The target is the Pseudomonas type III secretion system chaperone SpaK.

Target sequence: MSSDIAKTLRETLLDLGVRPEQIGYFDRHSSIALNFKMISPIMLTADHHGVWMWSELKNLNSATLNIHAEKLLLLLQHALPSVVTGQPVLGKGLRGYEVKALLDDACMGSAKTLQVALDGFFNLMTSLHSIVE

Starting binder: HKTREEEEQEAARLELLELAERKKEEARRAAEESGEPEPAFTVEVFRLKNGSLFHIINISPDIDPASLARLLALVHLRLLN

Predicted structure:
């Protein structure tokens, strides 16, 4: 069962142009980082609550927070699809501020709903970085 | 007052984030130096100290929308397994 899904993932990555030596062995305990040019990495990590999407907001500090608070709050109030509370959390993380959202169980049942959730989170992070830069 | 377990979890998260950032910069430099066409994305896999795997996916800003959509669908399949 799990080998069939891992084979499907490997085959799809190969179709997208990933060289075989760049594809490791995927298992269900793996974490994933998505690196994009214009934002901090989007991390996908699991804990006992489920799967979290999270990313740092590096240019947010007390000065930029004070300047942009209203715009930040308006963006953070937008609903994100397939997030347990419907909205992300802005909090202090390891090295500063981070935005995070817990994916609901319904999202994990459909590739399409996860796609929409990640796209929504990416667009949110892009907008947030634009404000604080 | 954080517990020892909480401190260890935070340190593990920082290690993953720092590795992802380092690999992002390495990919940027390699693309600038090579002169070869840049792939739509690349994947690197690392074995963590606890035995689990960490996948770093570097995504080109020039990635076409269809390839991006397929990549995000693959991320979903990975999270289920």
């Amino acid at each position: 069962m799990s080998s069939d899904i891992a084979k499907t993932l490997r085959e799809t990555l190969l179709d997208l142009g990933v060289r075989p030596e760049q594809i490791g062995y995927f298992d269900r305990h793996s974490s994933i980082a998505l690196n994009f040019k214009m934002i901090s990495p989007i991390m996908l990590t699991a804990d006992h609550h489920g799967v979290w999407m999270w990313s740092e907001l590096k240019n947010l500090n007390s000065a930029t927070l004070n300047i942009h608070a209203e715009k930040l709050l308006l963006l953070l109030q937008h609903a994100l699809p397939s997030v347990v509370t419907g909205q992300p959390v802005l909090g202090k993380g390891l090295r500063g501020y981070e935005v995070k959202a817990l994916l609901d169980d319904a999202c994990m049942g459909s590739a399409k709903t996860l796609q929409v959730a990640l796209d929504g989170f990416f667009n949110l992070m892009t907008s947030l970085h634009s404000i604080v830069e | 007052h954080k517990t020892r377990e909480e401190e260890e979890q935070e340190a593990a998260r920082l290690e993953l984030l720092e590795l992802a950032e380092r690999k992002k910069e390495e990919a940027r430099r390699a693309a600038e130096e090579s002169g070869e066409p840049e792939p739509a994305f690349t994947v690197e896999v690392f074995r963590l100290k606890n035995g689990s795997l960490f996948h770093i996916i570097n995504i080109s800003p020039d990635i076409d929308p269809a390839s991006l959509a397929r990549l995000l669908a693959l991320v979903h399949l990975r999270l289920l397994n």

All structures here are computed models, and the binding outcomes are predictions drawn from them, not measurements.

## Trial 1: E21→Y

In the starting binder, the first baseline, E21 of helix 1 touches target P41 and forms salt bridges with K58 and R95, near the like-charged E56. Predicted binding is greatly weakened by E21→Y. Tyrosine only grazes target N35, the binder shifts, and its R13 loses target W54 and E98. The bulky ring probably suits this polar site poorly.

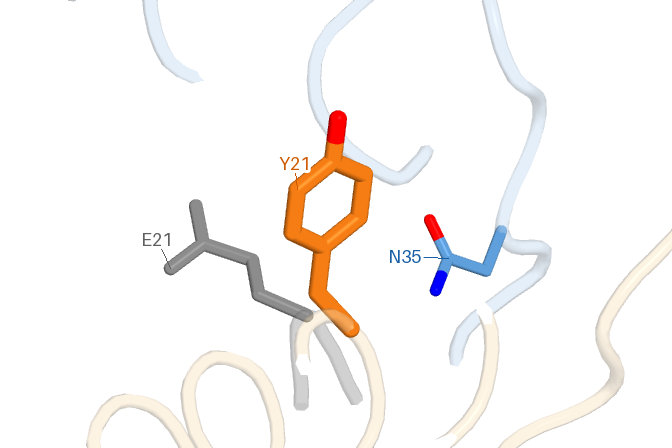
E21→Y beside target N35, with the old binder overlaid on the new pose, the old side chain gray, the new orange and target residues blue. The close-ups each come from a single predicted structure, whose polar contacts are dashed; the discussion ignores those that don't recur across predictions.

## Trial 2: L79→V

Binder L79, in helix 2, has no lasting target contact. The L79→V variant is expected to bind about as well as the baseline. Valine brushes target I32 and V51, apparently too lightly to matter, and leucine stays.

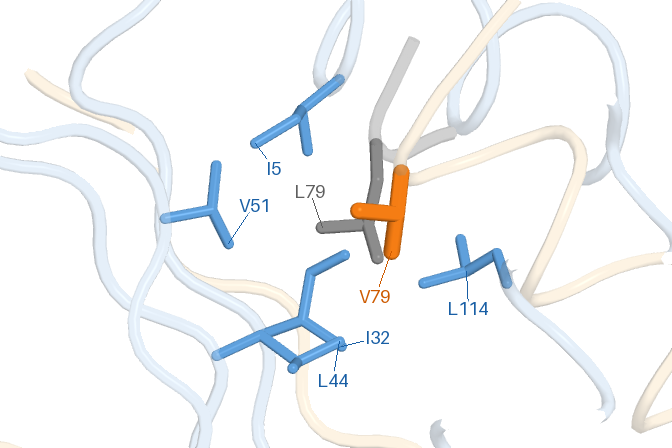
L79→V, overlaid on the new pose, with target I32, L44, V51 and L114.

## Trial 3: F54→A

Binder F54, in strand 2, lies against target S31, I32, A33 and M43. With F54→A in place, predicted binding is stronger, and this variant becomes the baseline.

Alanine scarcely reaches target S31, but the binder resettles: its L16 meets target S31 and M43, and its H55 meets I32, while some packing on target L16, V18 and P41 is lost. Removing the ring may let the neighboring residues seat better.

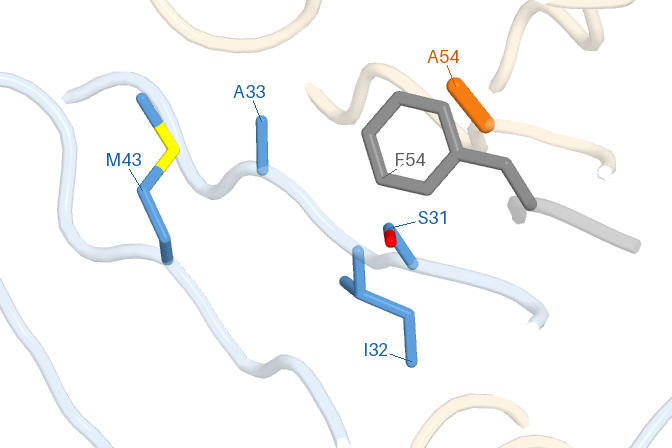
F54→A with target S31, I32, A33 and M43.

## Trial 4: L80→F

Binder L80, in the loop after helix 2, contacts target I5 and M108. In the model, L80→F makes the binder stickier, and it is carried forward.

Phenylalanine rests against target V51, C107 and M108, and binder H76 gains a hydrogen bond to the C107 backbone. The larger ring probably fills this hydrophobic patch better, outweighing packing lost elsewhere.

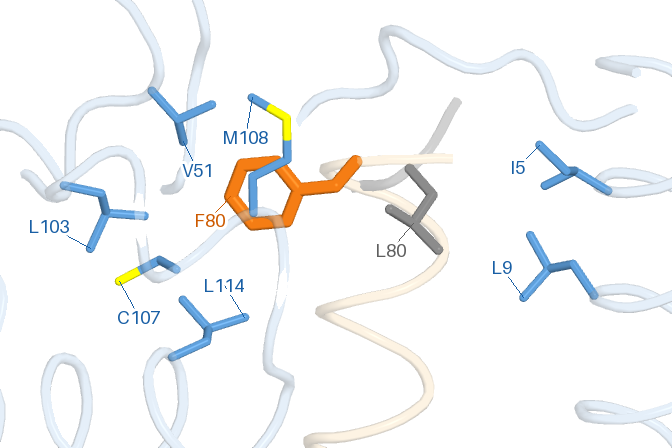
L80→F with target I5, V51, C107 and M108.

## Trial 5: R70→K

Binder R70, in helix 2, makes no consistent target contact. Predicted binding is essentially unchanged by R70→K. Lysine reaches target L16, which seems to add little, so the baseline stands.

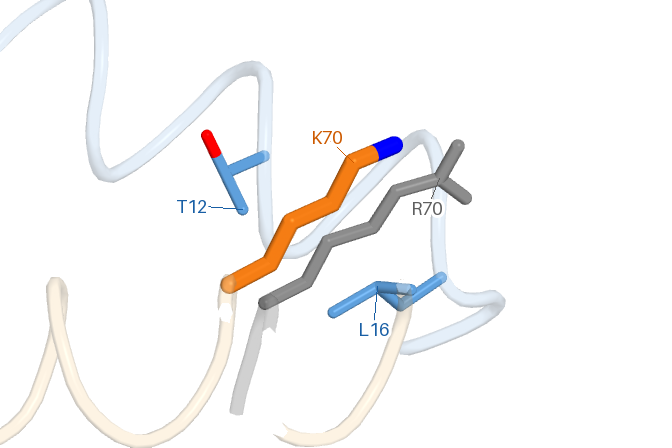
R70→K with target T12 and L16.

## Trial 6: I56→E

Binder I56, in strand 2, lightly touches target A33 and N35. The I56→E variant is expected to bind less avidly than the baseline and is dropped. Glutamate hydrogen-bonds to target N35, but binder N58 loses its own bond there. The exchange may gain nothing while replacing a good strand former with a charge.

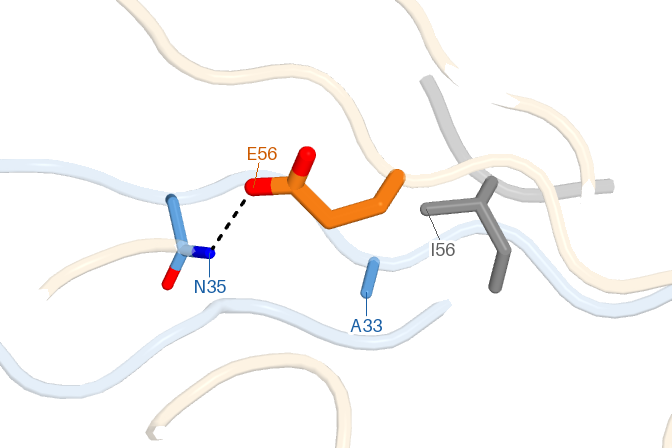
I56→E with target A33 and N35.

## Trial 7: P61→L

Binder P61, in a loop, grazes target K37. With P61→L in place, modeled binding is weaker than for the baseline, so proline stays. Leucine packs against K37 and binder L72 gains target L118, while binder L79 loses target V51. These contacts do not clearly explain the decline; proline's rigidity may matter.

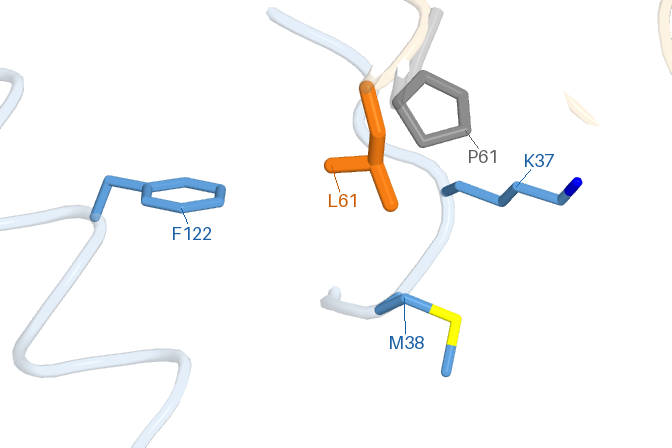
P61→L with target K37, M38 and F122.

## Trial 8: E21→Q

Binder E21 still pairs with target K58 and R95, close to E56. E21→Q leaves the binder about as sticky in the model and is not retained. Glutamine touches target P41 and hydrogen-bonds to E56 and R95. These bonds, with relief of repulsion, plausibly offset the lost salt bridges. Set beside tyrosine, this suggests that size and hydrogen bonding matter more here than charge.

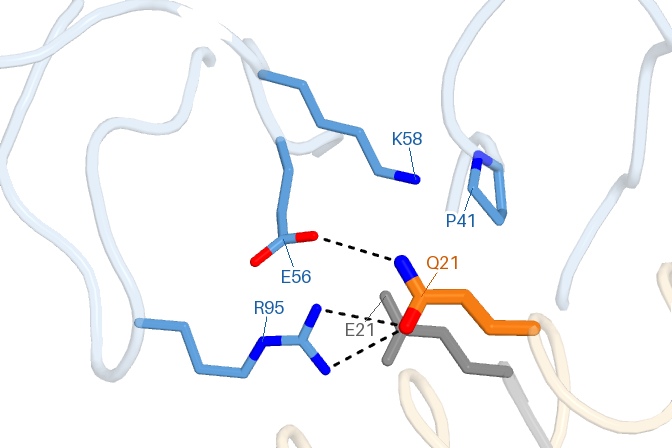
E21→Q with target P41, E56, K58 and R95.

## Trial 9: R70→I

Binder R70 again lacks a steady partner on the target. Predicted binding after R70→I is about level with the baseline, which stands. Isoleucine finds no partner either, consistent with a tolerant, peripheral position.

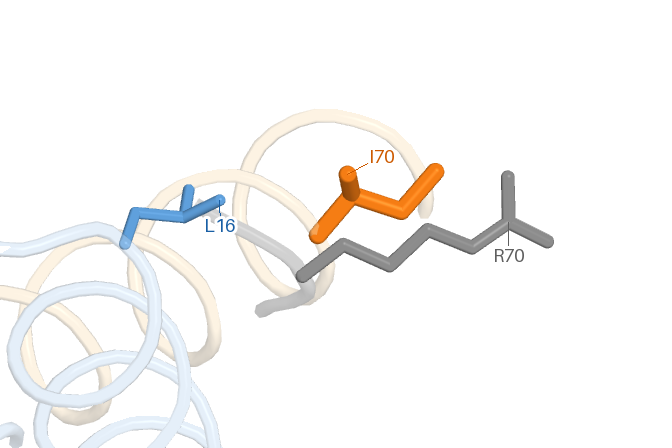
R70→I with target L16.

## Trial 10: I57→L

Binder I57, in strand 2, contacts target L34 and forms backbone hydrogen bonds with A33 and N35. The I57→L variant is predicted to bind much like the baseline and is set aside. Leucine preserves these interactions, as is reasonable for a similar side chain on a strand paired through its backbone.

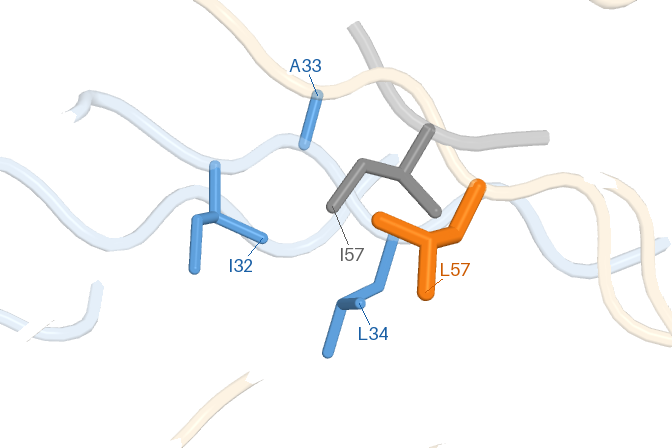
I57→L with target I32, A33 and L34.

## Trial 11: R78→I

Binder R78, in helix 2, only skims target S30 and I32. With R78→I in place, computed binding is stronger, giving a new baseline.

Isoleucine nestles against target L9 and I32, and binder I57 also gains contact with I32. A compact nonpolar side chain probably matches this greasy surface better than arginine, whose charge is costly to bury.

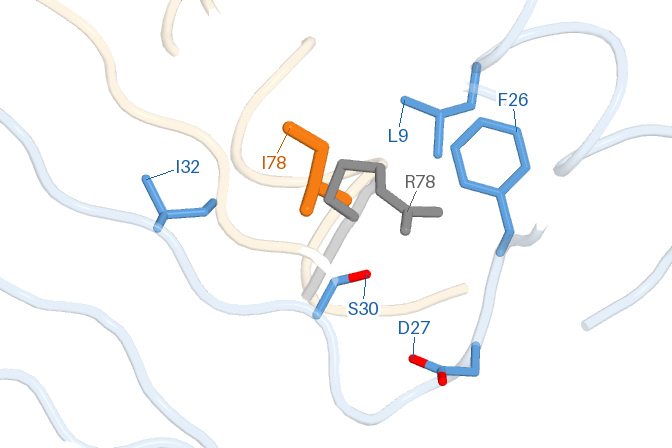
R78→I with target L9, F26, S30 and I32.

## Trial 12: L14→R

Binder L14, in helix 1, leans on target R95. L14→R makes the modeled binder neither noticeably more nor less sticky, and leucine stays. Arginine contacts target L94 instead, apparently an even trade.

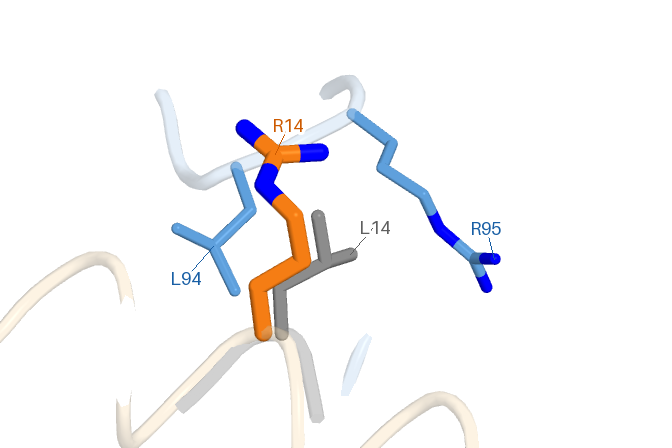
L14→R with target L94 and R95.

## Trial 13: E10→L

Binder E10, in helix 1, rests on target L94. Predicted binding is effectively unchanged by E10→L, so the baseline holds. Leucine keeps that contact, which may be too exposed to reward extra hydrophobicity.

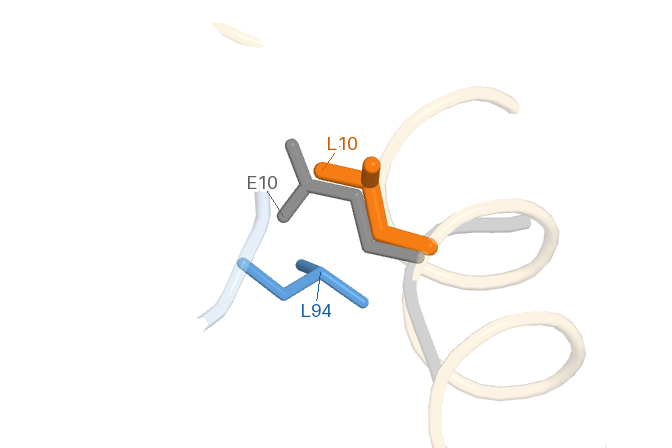
E10→L with target L94.

## Trial 14: R13→K

Binder R13, in helix 1, lies against target W54 and forms a salt bridge with E98. The R13→K variant is expected to bind about as well as the baseline and is not adopted. Lysine keeps both interactions, suggesting that either long, positive side chain serves.

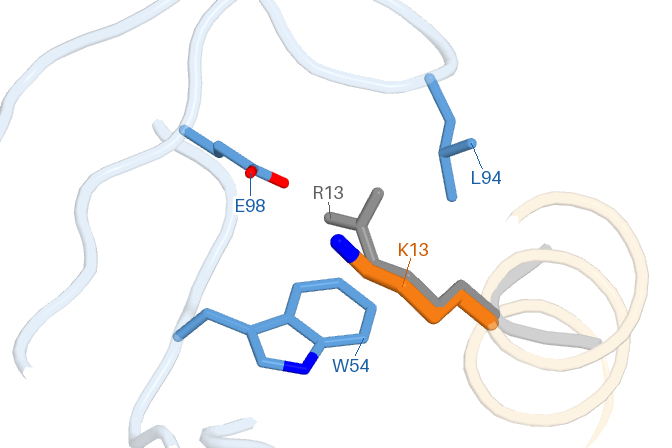
R13→K with target W54, L94 and E98.

## Trial 15: K24→R

Binder K24, in helix 1, touches target N35 and K37 and hydrogen-bonds to the backbone of F36 and I39. With K24→R in place, predicted binding is about the same, and lysine stays. Arginine also bonds to the target K37 backbone, and binder E38 gains a salt bridge to K37, while binder L77 loses target L9. Either donor seems to satisfy this target loop.

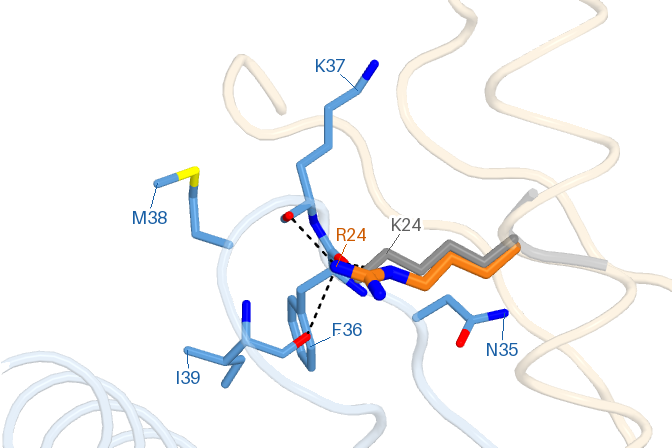
K24→R with target N35, F36, K37 and I39.

## Trial 16: A20→L

Binder A20, in helix 1, sits against target P41, and its backbone hydrogen-bonds to target N35. In the model, A20→L renders the binder far less sticky, and it is discarded.

Leucine contacts target A33, P41 and M43, but the hydrogen bond disappears and binder L16 and L17 lose their contacts with A33 and M43. The larger side chain probably wedges the helix out of its close fit.

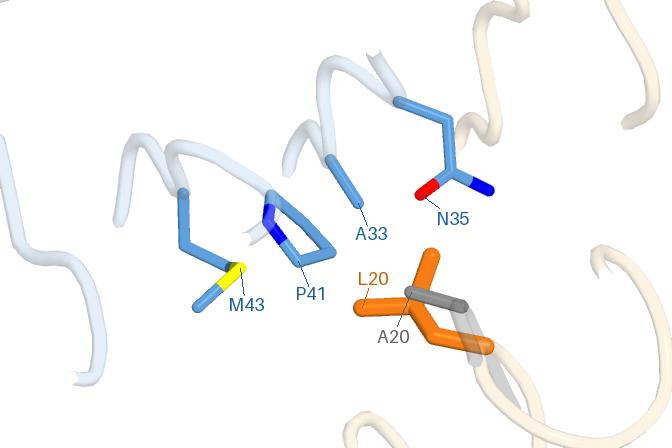
A20→L with target A33, N35, P41 and M43.

## What SpaK wants from a binder

The best design carries F54→A + R78→I + L80→F and is predicted to bind far better than the start.

Final binder: HKTREEEEQEAARLELLELAERKKEEARRAAEESGEPEPAFTVEVFRLKNGSLAHIINISPDIDPASLARLLALVHLILFN

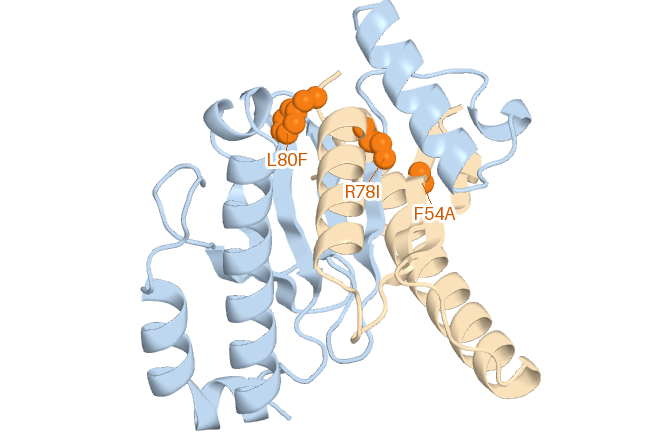
The final complex, with the target pale blue, the binder pale orange and the side chains of F54→A + R78→I + L80→F as orange spheres.

The predictions favor a binder strand whose L53, H55, I57 and I59 pair through the backbone with target S31, A33 and N35. Along it, they prefer a small residue at 54 and accept isoleucine or leucine at 57. In and just beyond helix 2, they favor nonpolar packing: isoleucine at 78 against target L9 and I32, and an aromatic ring at 80 against target V51, C107 and M108.

On binder helix 1, the models favor a long cation at 13 for target W54 and E98, a small residue at 20, glutamate or glutamine at 21 near target R95, and lysine or arginine at 24 for the target's loop backbone. Binder positions 10, 14 and 70 tolerate the mutations tried. The predictions argue against added bulk at 20, tyrosine at 21, glutamate at 56 and leucine in place of proline at 61.